The problem at this site is how to cover a row of greasy side chains when charged and polar groups sit right beside them. The target is an Xre family antitoxin from an unclassified Acinetobacter, possibly just one domain of it, and the binder is a helical miniprotein of 71 residues.

Target sequence: MSSIAIQPDPKTFLAQAVFKAADQLGLSKTQLTSLIGWELNTIQQMENSAKLDPSSPQGESALLLIRLYQGLSAQMSDDPEWISNFMNTFNTASGDIPVQQIQTREGLVKVLNIVEAIKNR

Starting binder: MSEAEIEESLAAALTIVFALADIDDPEALEALMEEYVRLMRELNENGYIDDDEMERRIEEFRRRVEERRRR

Backbone model:
Amino acid sequence: MSSIAIQPDPKTFLAQAVFKAADQLGLSKTQLTSLIGWELNTIQQMENSAKLDPSSPQGESALLLIRLYQGLSAQMSDDPEWISNFMNTFNTASGDIPVQQIQTREGLVKVLNIVEAIKNR
Amino acid sequence: MSEAEIEESLAAALTIVFALADIDDPEALEALMEEYVRLMRELNENGYIDDDEMERRIEEFRRRVEERRRR
């Protein structure tokens, strides 16, 4: 018998996914809180208990981060460090280092637009 | 964000949880599969993906879930 039933609640799996995507993008939990607006104590104590409403401003920021990761991960099959290199290298199109730039919603949108433009060229 | 963009991003979130949380509990895998199918049908019903694309995405995710179940 499972002692924990996993139910596919969008609020719960969105929260779980954003933690995983942030880790893959090289964001610390502190940097993630700057983007999402979570309290640091909540993140440090119970990572799996977080919930994000997809229709809330925080949930929208999380969905944008997931789109960024998805766009970058589609290109990583040949180079396991390419995401890290992209995130930590000054990008002339965005005007900043992506990992620092995405700590605000406005910066995240800028970087996301660049990544999605490459995908759609 | 549009409703379709939200649904597309939630589907991506679900695949991230599947892949990176290394889920192998059979009940959890079935729940993820059912939710993925629901999201793909919503995108199809709203006209954002056609029938061929919907079936391709569902079959690809089903294959990944099947491979996980055999571990």

All structures and outcomes here are predictions from a model, untested at the bench.

At the start, the binder's first helix lays L10, A13, L14 and V17 around target F13. Toward one end, M1, I6 and S9 meet target L63, and toward the other, L20 reaches target K20 and Q24. The second helix adds A31 and E35 near target P8. I mark every target residue as such, so bare residue names and all swaps belong to the binder. Each variant is built on and compared with the parent, meaning the best design so far.

Changing L to A at position 20 and A to L at position 31 is predicted to weaken binding greatly. The model cannot place this variant reliably, so only the old contacts offer clues. Alanine probably falls short of target K20 and Q24, while leucine puts a greasy branch beside target P8. Either swap could be responsible.

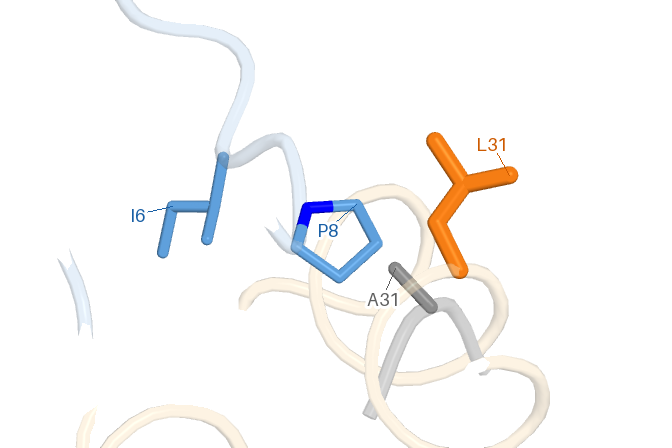
A to L at position 31, overlaid on the parent's pose near target I6 and P8, with the old side chain gray, the new one orange and target residues blue. Dashes in these pictures mark polar contacts in a single prediction; some don't hold up in repeat predictions, and the text doesn't count them.

With A to E at position 12, A to G at 21, A to E at 28 and E to M at 35, predicted affinity falls. E12 still meets target Q70, G21 stays marginal, and E28 finds target I4. M35 spreads across target P8, D9, P10 and F13, but L10 loses target F13, P54 and L63. Gains along the second helix may come at the expense of the first.

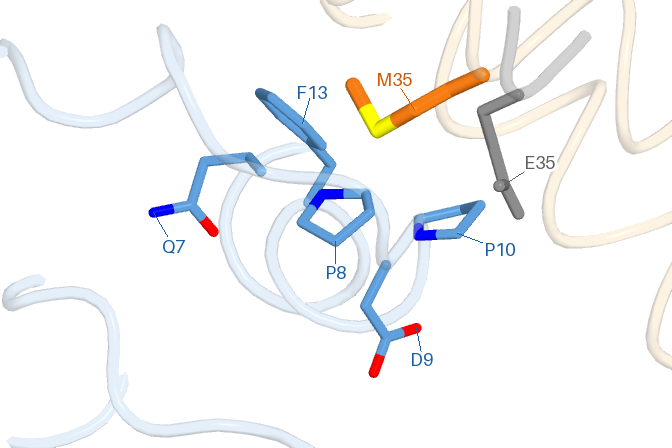
E to M at position 35, beside target P8, D9, P10 and F13.

Combining M to Y at position 1, I to V at 6, L to M at 14 and A to F at 31 is predicted to be very harmful. No dependable structure emerges. The swaps alter the residues covering target L63, F13 and P8 all at once, so the damage cannot be localized.

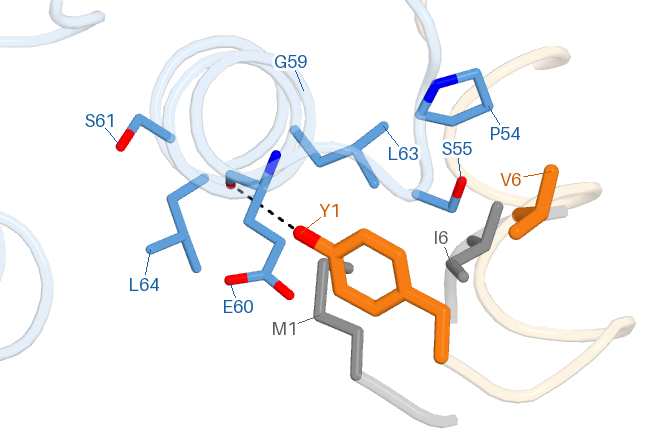
M to Y at position 1 and I to V at 6, near target P54, E60, L63 and L64.

The variant with L to I at position 14, V to A at 17, L to Q at 20 and E to A at 27 is far inferior by the score. I14 keeps target F13, and position 27 stays out of the interface. However, A17 only grazes target F13 and Q16, where valine sat firmly, and Q20 gives up target Q24. L10 and A13 also lose target F13, suggesting that the hydrophobic center has loosened.

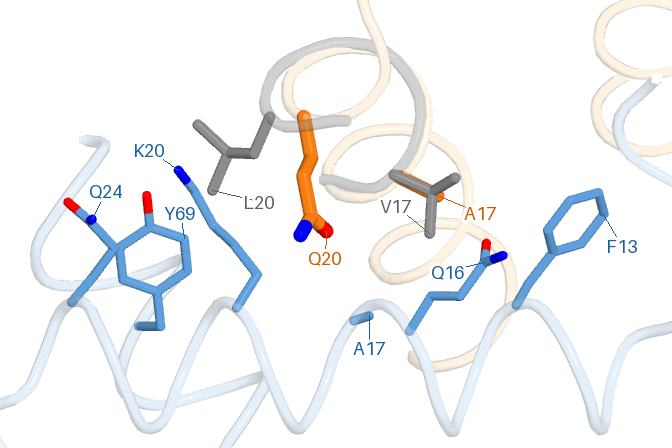
V to A at position 17 and L to Q at 20, with target F13, Q16, A17, K20 and Q24.

Swapping V to L at position 17, A to K at 19, A to S at 21 and E to N at 35 leaves predicted affinity about level, and the parent stays. The longer L17 adds target I6 to valine's partners. K19, where alanine made no contact, forms a salt bridge with target D78 and a hydrogen bond to target S73. S21 remains peripheral and N35 keeps glutamate's neighbors. Meanwhile A13, I16 and A31 lose contacts, which may offset the gains.

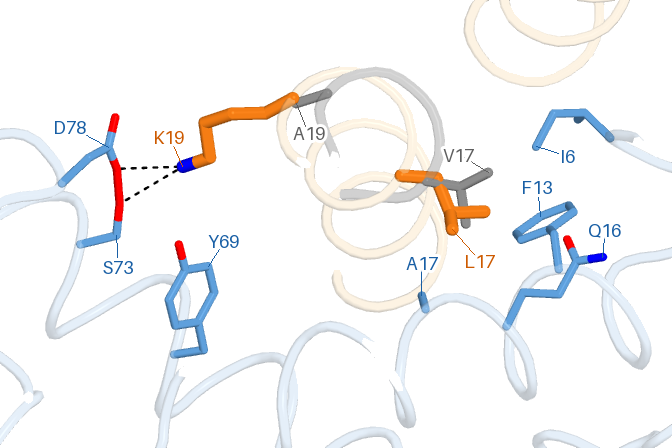
V to L at position 17 and A to K at 19, with target I6, F13, S73 and D78.

Making S to G at position 9 and E to Q at 35 is predicted to strengthen binding, and this variant becomes the parent. Q35 hydrogen bonds to the backbone of target P8, plausibly because its amide can donate to a carbonyl, as a charged glutamate cannot. G9 only brushes target L63 and I66, while M1 extends to target E60 and L64. Removing the serine may let the helix settle differently, though the two swaps share the credit.

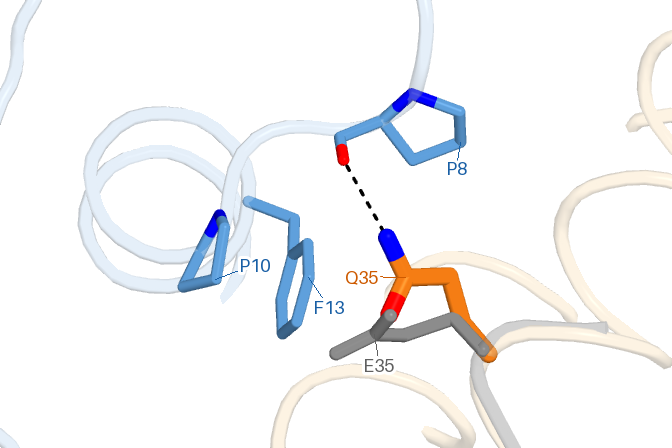
E to Q at position 35, near target P8, P10 and F13.

Predicted affinity drops steeply on changing M to H at position 1, I to M at 6, V to R at 17 and A to M at 31. The binder's placement becomes too uncertain to read. Arginine would bring a charge into valine's snug spot against target F13 and A17, a likely liability, but the changes facing target L63 and P8 could contribute too.

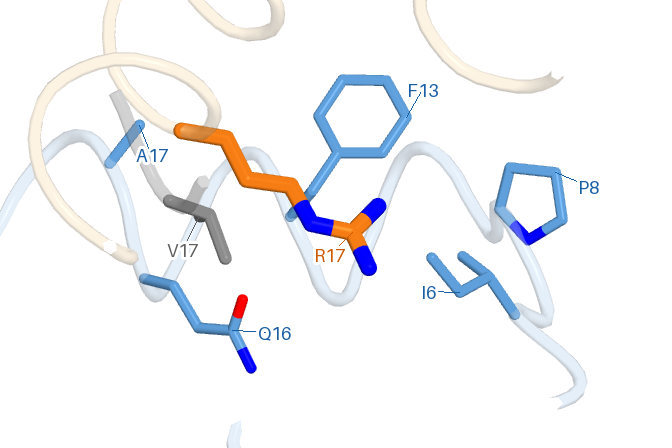
V to R at position 17, surrounded by target I6, F13, Q16 and A17.

Taking M to L at position 1, I to T at 6, L to V at 14 and Q to M at 35 is predicted to weaken binding severely. L1 keeps methionine's partners and V14 still meets target F13, but the smaller T6 loses target S55. M35 trades the hydrogen bond for a wider footprint, and L10 and A13 come away from target F13. As before, methionine at 35 accompanies a poorer fit of the first helix, which a new salt bridge from E5 to target R67 does not rescue.

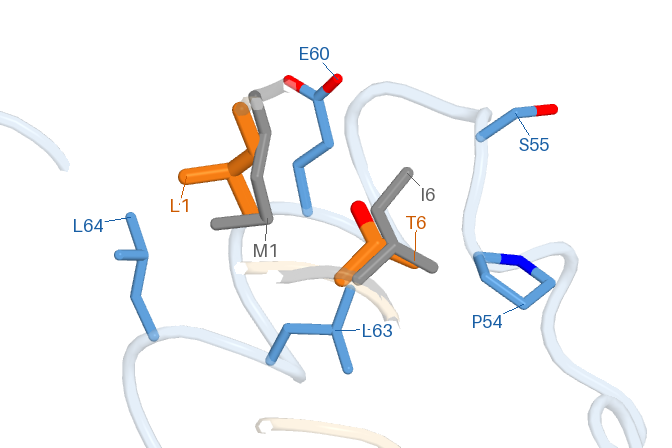
M to L at position 1 and I to T at 6, near target S55, E60, L63 and L64.

The pair L to E at position 10 and R to I at 38 is much inferior by the score. The model finds no convincing arrangement for it. In the parent, L10 nestles among target P10, F13, L14, P54 and L63, whereas R38 only skims target P10. Burying a carboxylate in that greasy pocket is the more likely cause.

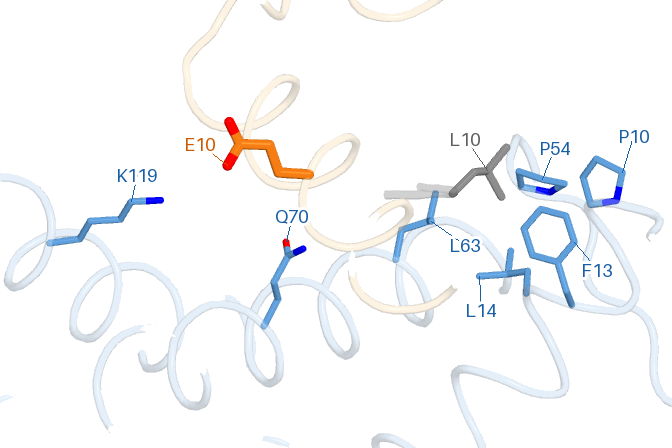
L to E at position 10, overlaid on the parent's pose among target P10, F13, L14, P54 and L63.

With E to Y at position 7, A to L at 12, V to L at 17 and L to H at 20, predicted affinity rises, and all four swaps pass into the new parent. L12 rests against target I66 and Q70, which alanine had only grazed, and L17 again reaches target I6. H20 retains target K20 and Q24 and adds a hydrogen bond to target Y69, so a ring with polar nitrogens seems to suit this rim. Y7 makes no lasting contact. Elsewhere, E5 pairs with target R67, and the D22 backbone bonds to target S3. No single swap can claim the gain, and L17 has already appeared in a neutral variant.

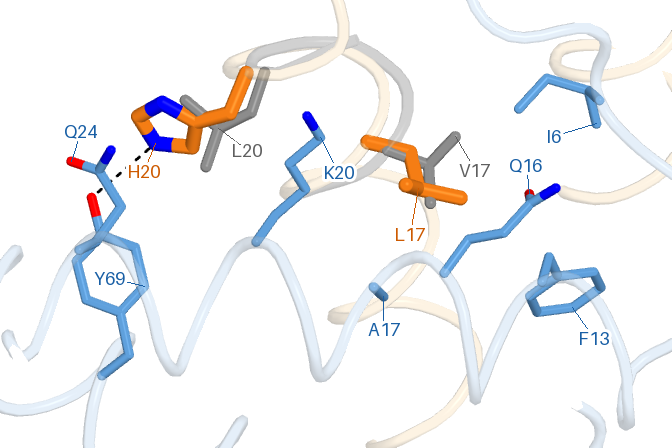
V to L at position 17 and L to H at 20, with target I6, F13, K20, Q24 and Y69.

Introducing E to N at position 5, D to N at 22, A to E at 28 and A to S at 31 is predicted to be harmful. Neutral N5 loses the salt bridge to target R67, and N22 loses the bond to target S3. Positions 28 and 31 no longer brush target I6, and L17, I23 and L32 let go of it too. The loss may reflect both the missing charge pair and a looser hold on the target's N-terminal tail.

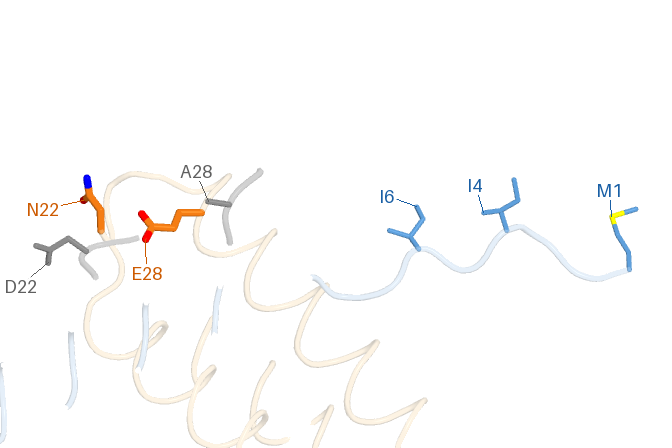
D to N at position 22 and A to E at 28, near target M1, I4 and I6.

Changing A to K at position 19 and A to R at 31 is predicted to be harmless but no help, so the parent is kept. K19 again pairs with target D78, while some contacts with target S3 and I6 slip away. R31 skims target I6 just as alanine did. Since so large a residue is tolerated here, size alone at 31 is a poor explanation for the earlier losses.

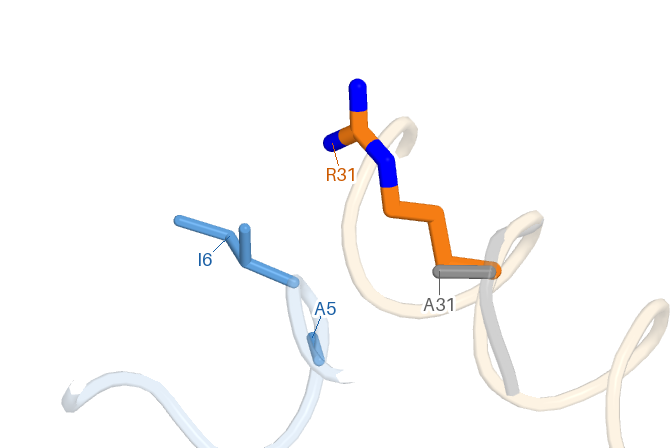
A to R at position 31, beside target A5 and I6.

Predicted affinity hardly moves with T to E at position 15 and E to A at 42, and neither is adopted. These positions have no steady target contact before or after. L12 loses target I66, and the hydrogen bonds from D22 and Q35 disappear, a warning against leaning too hard on any one modelled contact.

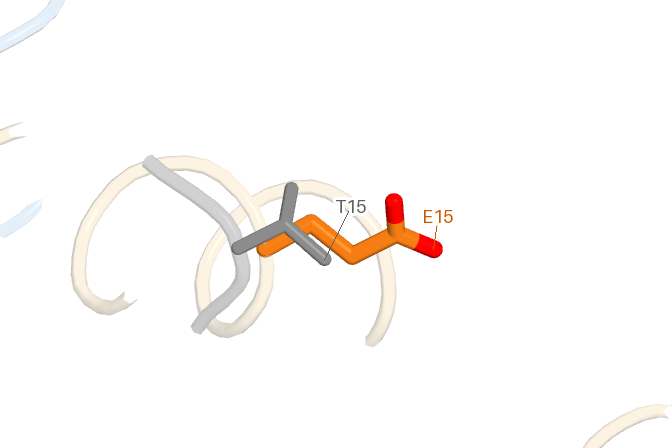
T to E at position 15, with no target residue near enough to draw.

Swapping A to M at position 13 and R to I at 38 is predicted to weaken binding sharply. Methionine adds target L14, A17 and I66 to alanine's contact with target F13, yet L10 loses target P10, F13 and L14. The longer side chain probably props the helix away from the pocket. I38 loses arginine's light touch on target P10, and because it appears in two poor variants, it cannot be cleared either.

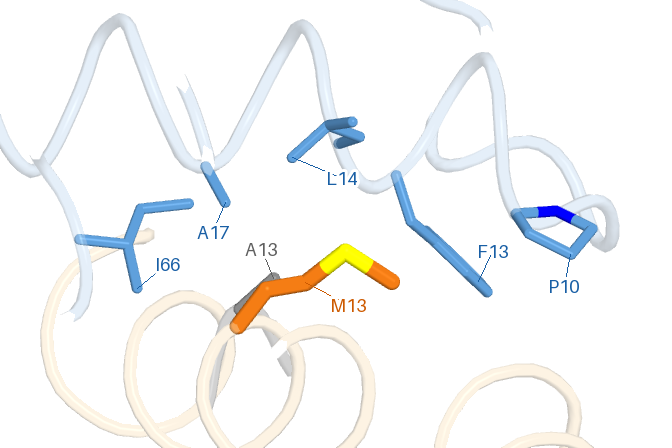
A to M at position 13, among target P10, F13, L14, A17 and I66.

The variant with E to A at position 42 and E to A at 67 ties with the parent by the score and is set aside. Both sites lie outside the interface, on the second and third helices. The D22 bond to target S3 vanishes again at no evident cost.

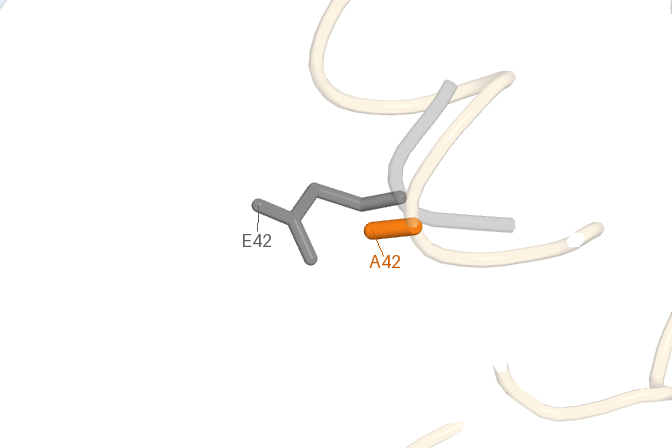
E to A at position 42, with no target residue close enough to show.

Putting in A to I at position 13 and A to K at 21 makes predicted affinity plunge. There is no trustworthy complex to inspect. K21 replaces an alanine lying against target I4 and may contribute, but the result agrees with the methionine variant in suggesting little spare room at 13, beside target F13.

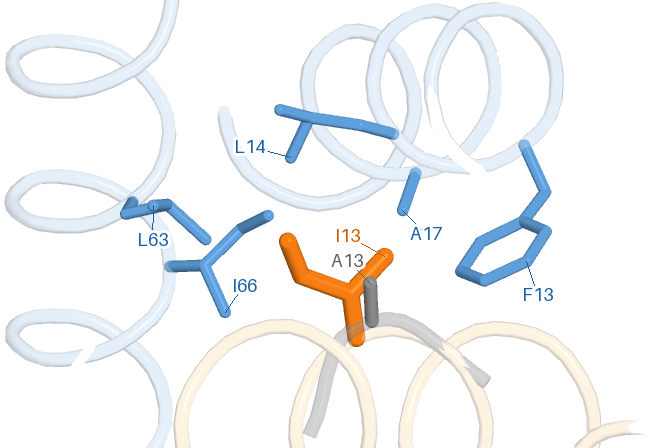
A to I at position 13, overlaid on the parent's pose near target F13, L14, A17, L63 and I66.

Changing L to G at position 12, H to N at 20, P to S at 26 and Q to T at 35 is predicted to weaken binding. G12 keeps only a faint touch on target I66 and Q70. N20 holds target Q24 but loses target K20 and the bond to target Y69, and the shorter T35 no longer reaches target P8. Position 26 stays clear of the target. Trimming several useful side chains together probably accounts for the decline.

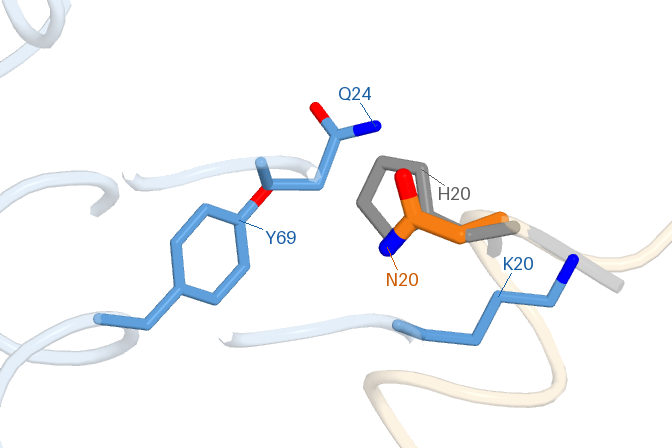
H to N at position 20, with target K20, Q24 and Y69.

The best design overall is therefore the parent carrying Y7, G9, L12, L17, H20 and Q35. It is predicted to bind more strongly than the start, and the model is confident of its interface.

Final binder: MSEAEIYEGLALALTILFAHADIDDPEALEALMEQYVRLMRELNENGYIDDDEMERRIEEFRRRVEERRRR

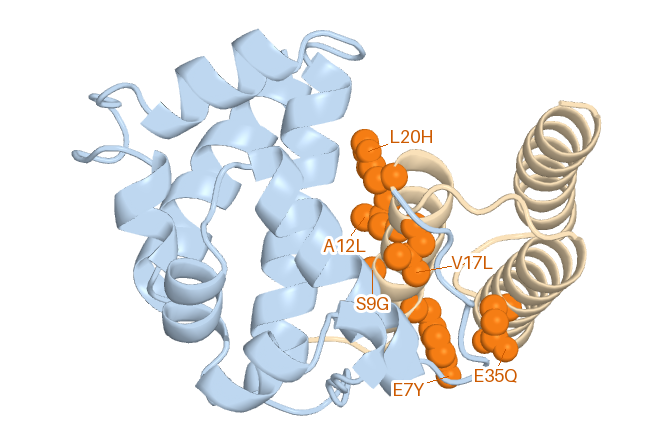
The final complex, with the target pale blue, the binder pale orange and side chains that differ from the start as orange spheres.

For this target, the predictions favor a close hydrophobic fit around target F13: leucine at 10 and 14, a small alanine at 13, and leucine or valine at 17. M1 and I6 cover target L63, while L12 and I16 cover target I66. At the edges, the best design uses histidine at 20 for target Y69, glutamine at 35 for the target P8 backbone, and glutamate at 5 for target R67. Most of these preferences are inferred from swaps made in groups.

The predictions argue against charge at 10 or 17, bulk at 13, small residues at 17 or 20, and methionine at 35. They show no net benefit from adding a salt bridge to target D78 or from the outlying swaps at 15, 42 and 67. Above all, they disfavor extra contacts that come with L10 pulling out of its pocket.